# Antibody substitutions against PTS galactitol transporter subunit IIB

Our target is PTS galactitol transporter subunit IIB, from Bacillaceae: MKKGLIVCGTGVATSTVVLGKVKEYLSKENLISQVELHQANISDAHSRSDDYAFIVSTTIVPDDWKENVIDGVPLLTGIGTDEVYLKIKDKLM

We start from this antibody Fv: VH: QITLKESGPTLVKPTQTLTLTCSFSGFSLTEFGLGVGWIRQPPGKALEWLALILWNDDKAHTTSLKTRLTISKDTSKNQVVLTMTNMDPVDTATYYCARTKVDIESLTYILDIWGQGTTVTVSS VL: ELVLTQPPSVSAAPGQKVTISCSGSSSNIGAYAVSWYQQLPGTAPKLLIYDDSKRASGIPDRFSGSKSGTSATLGITGLQTGDEADYYCGTFDHSLKAFVFGGGTELTVL

Co-folded model of the target and the binder:
């Protein structure tokens, strides 16, 4: 069971929307049973970043996270969503 | 003061590729939530949204034309370029660029500042 | 068939009120905020209304917007001859993954 993290700055509402969209995608791809999705703000998540297969963020993250951080803003704008989903799927394989 | 201006050829022949440049000032496409979109209007007809490029380099294109459209940006020059292949007389229109603001919390897209437009005629 | 449907034209006398409708669906107006644009004859469009009901800077309060379900409405009171223009609604559509405009409404002030 791999873990995925959804990170927000201070706005929990946007990470909740992103979480819902990631769950919907993973369900359509029959991958939802392979992943445990977590939600945190950036201050809580920083100390545990190595525990996750992928991190989706709607805010700027520290430079030392960049290799595993996926920009989640496209899931909020609705523009560029396919690339976000492909990156998530690639991290699960 | 925020301004956008379209430039490019005013006459192209059928099958040629149209390249339009939007030059803007007063903002940067490095700013969160900003983008530049392209809209056209055939003579006497409605506005048709064509494409958008966002600050994060994500792009969208109207579905019917997406195989013909390419959009790119040069943030150091404050320019956005639209390329449209295989031009046809039905593509005769006034082409506008417009700044697009995206508010991800309110799910809002607005075209808040428009260029004056450039008229492109496609004729043999 | 347009994704967003507007009446092709409306008219009224100076000083009167008009409304312009914009009908969409759950994939556009039902999910995203609506904006309205004015295009005066021979000019580029300009933003009138955003976030369904907020006026852009410099727009007088006789212009108003509202939304109910999958329909949006632009209201103009105290009509002036300078209001003669084409009016467009616009919003994002998540099925098309694109911004869409309505077909436009020509306002005539008689």
């Amino acid at each position: 069971m791999k873990k995925g993290l959804i990170v927000c700055g201070t706005g929990v509402a946007t990470s909740t929307v992103v979480l819902g969209k990631v769950k919907e995608y993973l369900s359509k791809e029959n991958l939802i049973s392979q992943v445990e999705l977590h939600q945190a703000n950036i201050s809580d998540a920083h100390s545990r970043s190595d525990d996750y297969a992928f991190i989706v963020s709607t805010t700027i993250v520290p430079d030392d996270w960049k290799e595993n951080v996926i920009d989640g803003v496209p899931l909020l704008t609705g523009i560029g969503t396919d690339e976000v989903y492909l990156k998530i799927k690639d991290k699960l394989m | 003061q925020i301004t956008l201006k379209e430039s490019g050829p005013t006459l192209v022949k059928p099958t040629q590729t149209l390249t339009l440049t939007c030059s803007f000032s007063g903002f940067s496409l490095t700013e969160f939530g900003l983008g530049v979109g392209w809209i056209r209007q055939p003579p006497g007809k409605a506005l048709e949204w064509l494409a958008l490029i966002l600050w994060n380099d994500d792009k969208a294109h109207t579905t019917s034309l997406k195989t013909r459209l390419t959009i790119s940006k040069d943030t150091s020059k404050n320019q956005v370029v639209l390329t449209m292949t295989n031009m046809d007389p039905v593509d005769t229109a006034t082409y506008y660029c417009a700044r697009t603001k995206v508010d991800i919390e309110s799910l809002t897209y607005i075209l808040d500042i428009w260029g004056q437009g450039t008229t492109v005629t496609v004729s043999s | 068939e347009l994704v967003l449907t507007q009446p092709p034209s409306v008219s009224a006398a100076p000083g009167q009120k008009v409304t312009i409708s914009c009908s969409g669906s759950s994939s556009n107006i039902g999910a995203y905020a609506v904006s309205w644009y004015q295009q005066l004859p021979g000019t580029a469009p300009k933003l009138l209304i955003y976030d369904d009901s907020k006026r852009a800077s410099g727009i007088p309060d006789r212009f108003s917007g509202s939304k109910s379900g999958t329909s949006a409405t632009l209201g103009i009171t105290g009509l002036q001859t300078g209001d003669e223009a084409d009016y467009y609604c616009g919003t994002f559509d998540h099925s098309l993954k694109a911004f869409v405009f309505g077909g436009g409404t020509e306002l005539t002030v008689l």

All structures and binding effects here come from computation, and only experiments could confirm them.

## Trial 1: D to H at position H:58

We begin with D to H at position H:58, in CDR-H2, and the predicted effect is positive. (H: and L: mark the antibody's heavy and light chains, unprefixed residues are the target's, and each chain is numbered sequentially.)

The aspartate only grazes the target's P74, I79 and G80, whereas histidine settles against them and reaches E83 too. It probably offers a broader surface while removing a negative charge near that glutamate. This variant becomes the incumbent, the best design so far and the base for the next trial.

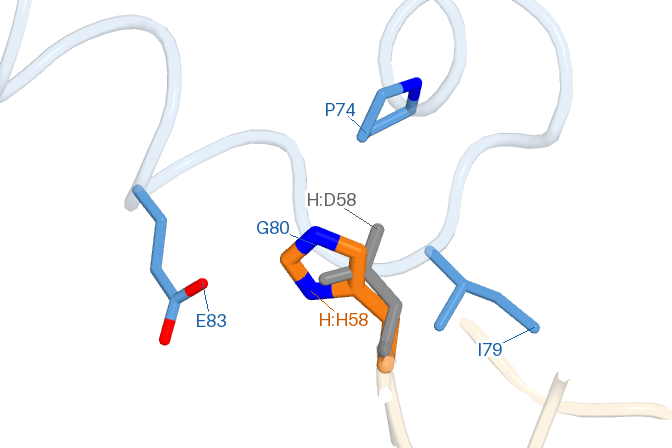
D to H at position H:58, with the old side chain gray, the new one orange, and target residues P74, I79, G80 and E83 blue. In every panel, a dashed line is a polar contact in that particular model; the text follows the consensus of the predictions, so the two can differ.

## Trial 2: Y to F at position H:109

Now take Y to F at position H:109, in CDR-H3. Predicted binding is sharply reduced. The tyrosine lies against T77 and I79 and hydrogen-bonds to the backbone of T77. Phenylalanine keeps the ring but lacks the hydroxyl, which suggests that this bond matters, although the variant cannot be placed reliably on the target. We keep the tyrosine.

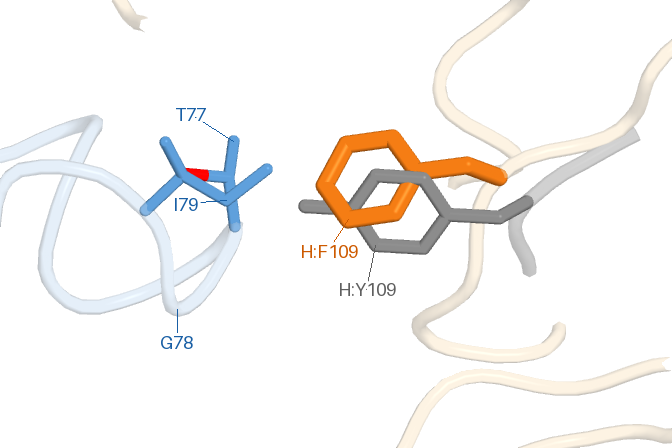
Y to F at position H:109, overlaid on the incumbent's pose, with target residues T77, G78 and I79.

## Trial 3: F to M at position L:92

In CDR-L3, F to M at position L:92 brings a large predicted loss. Phenylalanine rests on G78 and I79, in a target loop, and with methionine we have no trustworthy model of the complex. Glycine leaves the backbone exposed, and a flat ring may cover it better than a flexible chain can. The incumbent stands.

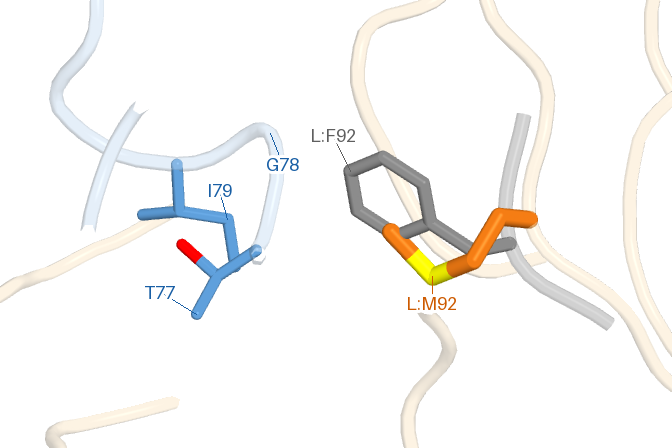
F to M at position L:92, overlaid on the incumbent's pose, with target residues T77, G78 and I79.

## Trial 4: I to A at position H:110

What about I to A at position H:110, in CDR-H3? It comes out far ahead in the prediction, and we carry it forward.

Neither side chain makes lasting contact with the target, so look across to CDR-L1. There, L:Y32 now leans on T77 and hydrogen-bonds to the backbone of L76 and T77. Perhaps the smaller residue lets the antibody's loops settle differently, though the contacts do not show how.

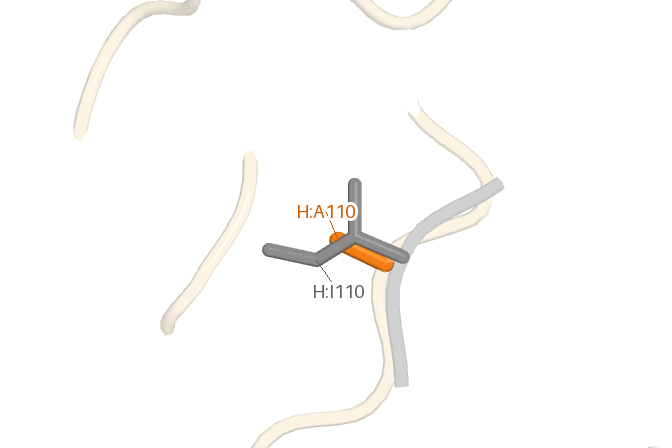
I to A at position H:110, with no target residue near enough to draw.

## Trial 5: Y to T at position H:109

Next, Y to T at position H:109 is expected to hurt badly. Threonine keeps none of the tyrosine's steady contacts with T77 and I79, and L:Y32 loses its hold as well. Recall that phenylalanine offers a ring without a hydroxyl; here we have a hydroxyl on a short side chain. The site seems to need both the ring's reach and the polar tip, and tyrosine stays.

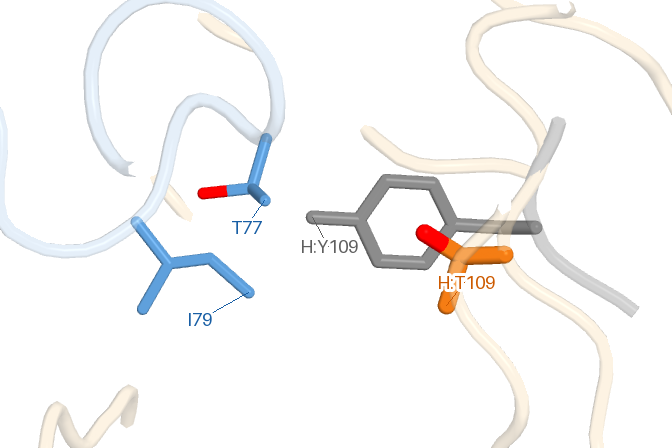
Y to T at position H:109, beside target residues T77 and I79.

## Trial 6: L to V at position H:107

With L to V at position H:107, also in CDR-H3, the predicted effect is strongly negative. Leucine nestles against L76, in a target helix, while the shorter valine hardly reaches it. The L:Y32 contacts disappear too, so this hydrophobic contact may help to align the neighboring interface. We retain leucine.

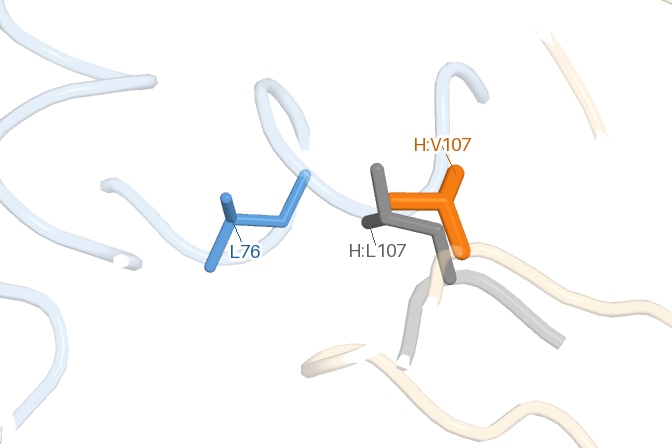
L to V at position H:107, beside target residue L76.

## Trial 7: N to Y at position H:56 and F to S at position L:92

Here we pair N to Y at position H:56, in CDR-H2, with F to S at position L:92. The variant falls far behind the incumbent in the prediction and is set aside.

The asparagine only brushes V73 and P74, the phenylalanine covers G78 and I79, and where their replacements sit is uncertain. Losing the L:92 ring could be enough, given the methionine trial, but we cannot separate the two substitutions.

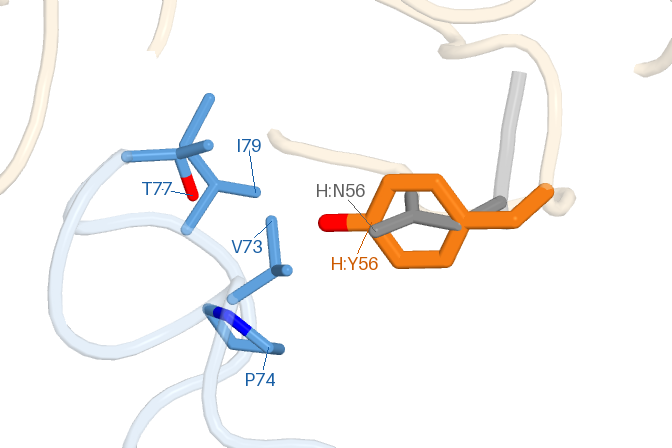
N to Y at position H:56, overlaid on the incumbent's pose, with target residues V73, P74, T77 and I79.

## Trial 8: I to H at position H:104

Back in CDR-H3, I to H at position H:104 gives a large predicted loss, so isoleucine remains. Like H:L107, it presses against L76. No dependable arrangement emerges for the variant, but a polar ring is plausibly a poor partner for that leucine's hydrocarbon surface.

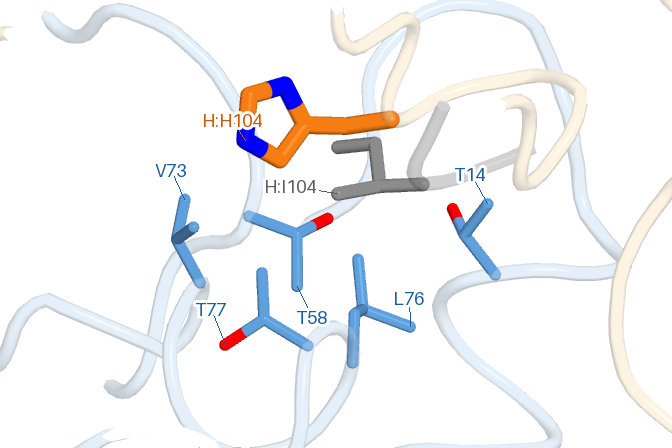
I to H at position H:104, among target residues T14, T58, V73, L76 and T77.

## Trial 9: H to E at position H:58 and I to L at position H:104

Suppose we combine H to E at position H:58 with I to L at position H:104. Predicted binding is greatly reduced, and the incumbent holds.

Histidine meets P74, I79, G80 and E83, and isoleucine meets L76; the new contacts cannot be read with confidence. Glutamate may be repelled by E83, and leucine's different branching may spoil the fit. Either or both could be responsible.

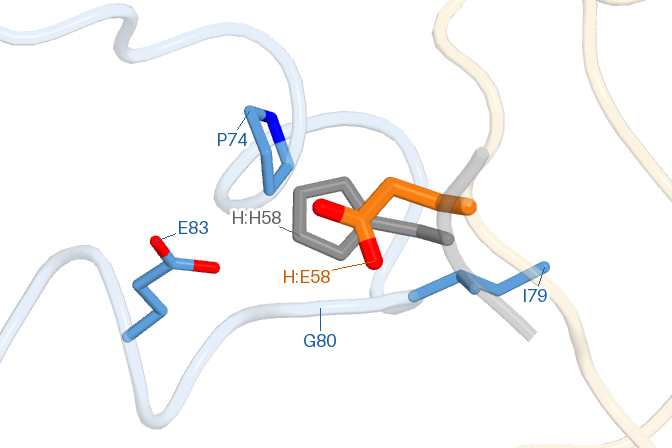
H to E at position H:58, with target residues P74, I79, G80 and E83.

## Trial 10: V to I at position H:102 and I to V at position H:104

Within CDR-H3, V to I at position H:102 comes with I to V at position H:104. The pair is expected to hurt, though less severely, and is not kept.

H:V102 sits against T77, yet the larger isoleucine scarcely touches it. Valine at H:104 still meets L76, but the L:Y32 contacts are gone. Since the loop's composition is unchanged, the placement of its bulk appears to matter.

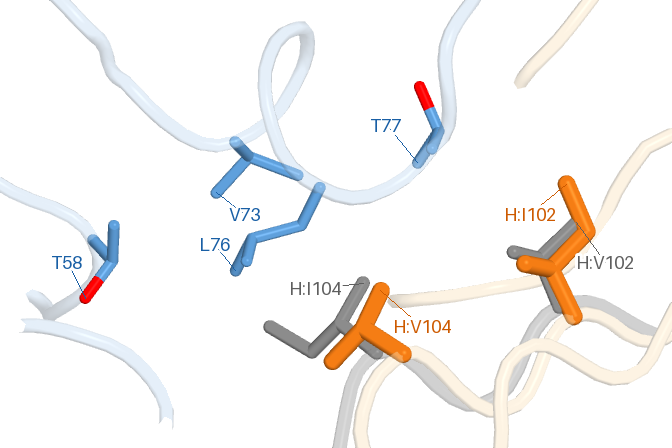
V to I at position H:102 and I to V at position H:104, with target residues T58, V73, L76 and T77.

## Trial 11: K to T at position H:101 and H to E at position L:94

Now consider K to T at position H:101, in CDR-H3, with H to E at position L:94, in CDR-L3. We get a predicted gain, and both enter the incumbent.

H:101 has no stable target contact before or after. Nor does histidine at L:94, but glutamate forms a salt bridge with K21. Meanwhile L:Y32 adds a hydrogen bond to the backbone of G78, and H:H58 slips off P74. The charge pairing is an attractive explanation, although neither substitution is tested alone.

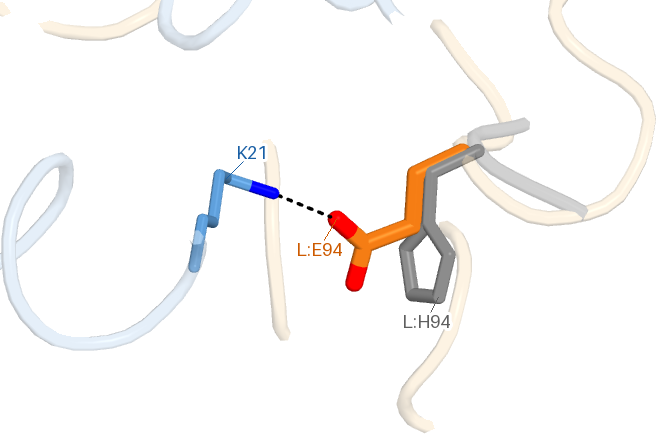
H to E at position L:94, beside target residue K21.

## Trial 12: L to H at position H:54 and Y to M at position H:109

Together, L to H at position H:54, in CDR-H2, and Y to M at position H:109 have a strongly negative predicted effect. Both original residues contact I79, and the variant has no well-defined placement. Methionine cannot reproduce the tyrosine's hydrogen bond to T77, while histidine adds polarity at a hydrophobic contact. Each could contribute, and we keep neither.

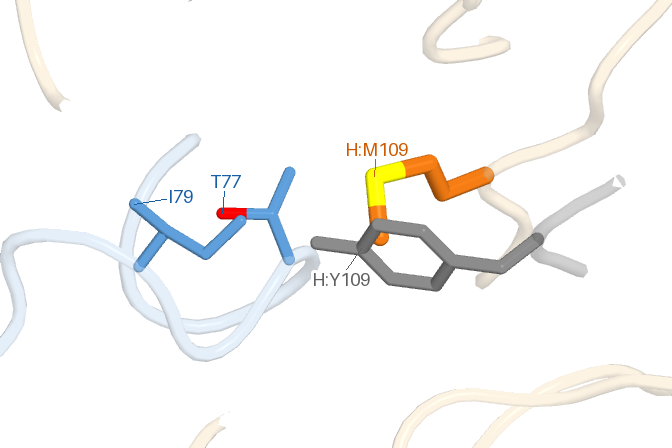
Y to M at position H:109, with target residues T77 and I79.

## Trial 13: W to Y at position H:55 and Y to A at position L:32

We turn to W to Y at position H:55, in CDR-H2, plus Y to A at position L:32. This design comes out far behind in the prediction, leaving the incumbent in place.

The tryptophan covers V73, while L:Y32 touches T77 and bonds to the backbone from L76 to G78. Alanine's side chain cannot make such bonds, and the smaller ring at H:55 may cover less. With paired substitutions and no reliable structure, we cannot apportion the loss.

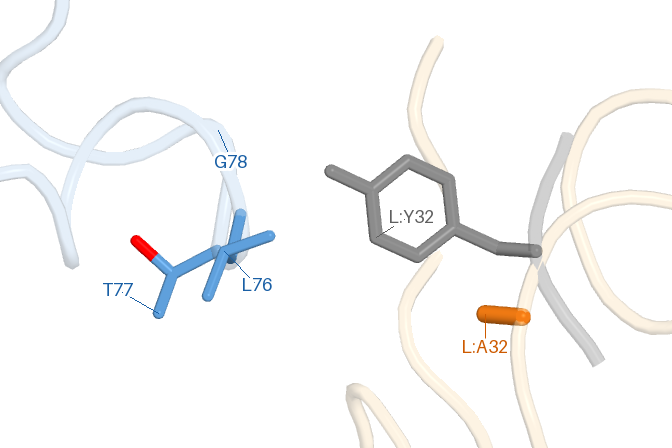
Y to A at position L:32, with target residues L76, T77 and G78.

## Trial 14: F to W at position H:32 and F to L at position L:92

When F to W at position H:32, in CDR-H1, joins F to L at position L:92, predicted binding is much reduced. The original rings lie on V73 and on G78 and I79, respectively, and the new geometry is unresolved. Tryptophan might crowd its site, and leucine is another nonaromatic residue at L:92, but neither effect is isolated. Both phenylalanines stay.

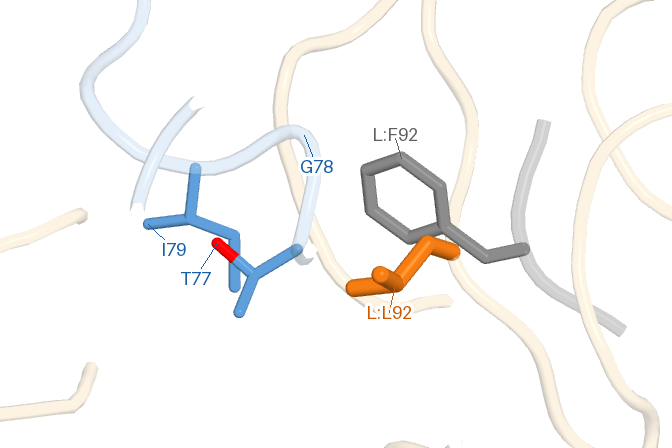
F to L at position L:92, with target residues T77, G78 and I79.

## Trial 15: L to S at position H:54

On its own, L to S at position H:54 is expected to hurt greatly, and the incumbent is unchanged. Leucine supplies a nonpolar surface for I79. The serine variant yields no convincing complex, but its side chain is probably too small and polar for that job.

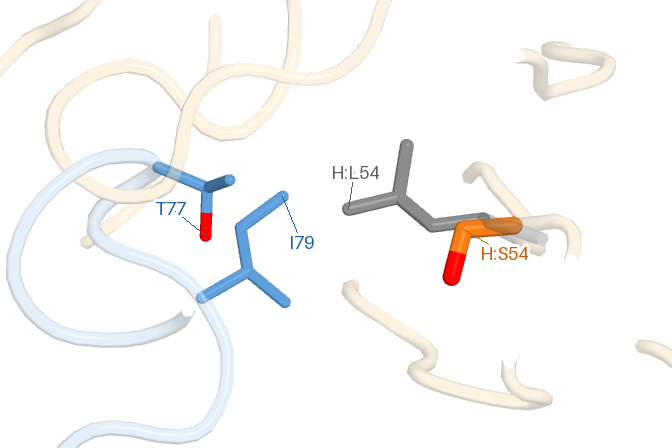
L to S at position H:54, overlaid on the incumbent's pose, with target residues T77 and I79.

## The substitutions at H:58, H:101, H:110 and L:94 together

The best design of the series carries D to H at position H:58, K to T at position H:101, I to A at position H:110 and H to E at position L:94. Its predicted binding is greatly improved over the start, and its interface is modeled with confidence.

Here is its sequence: VH: QITLKESGPTLVKPTQTLTLTCSFSGFSLTEFGLGVGWIRQPPGKALEWLALILWNDHKAHTTSLKTRLTISKDTSKNQVVLTMTNMDPVDTATYYCARTTVDIESLTYALDIWGQGTTVTVSS VL: ELVLTQPPSVSAAPGQKVTISCSGSSSNIGAYAVSWYQQLPGTAPKLLIYDDSKRASGIPDRFSGSKSGTSATLGITGLQTGDEADYYCGTFDESLKAFVFGGGTELTVL

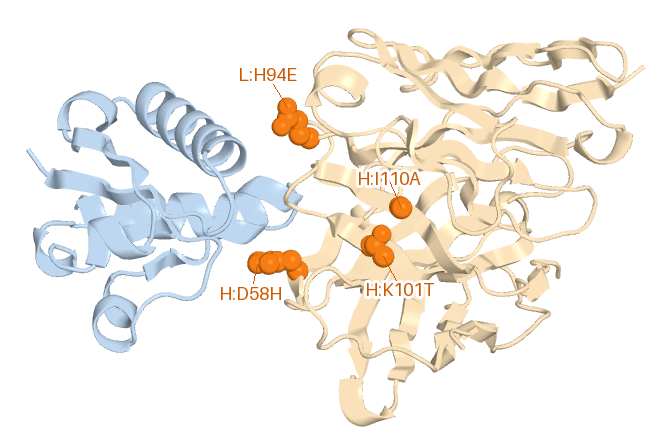
The whole final complex, with the target pale blue, the antibody pale orange, and side chains that differ from the start as orange spheres.

So what does this target want? The predictions favor closely fitted hydrophobic side chains along the stretch from V73 to I79. That means aromatic H:F32 and H:W55 on V73, aliphatic H:I104 and H:L107 on L76, H:V102 on T77, and H:L54, H:A60 and the ring of L:F92 around I79. They also favor tyrosines at H:109 and L:32, which bond to the target's backbone, and a small residue at H:110, which seems to help indirectly.

Around that core, the preferred design pairs L:E94 with K21 and L:K97 with D82, and has histidine rather than an acid at H:58. On these predictions, avoid polar replacements at H:54 and H:104, a shorter side chain at H:107, and the loss of either the L:92 ring or the H:109 hydroxyl.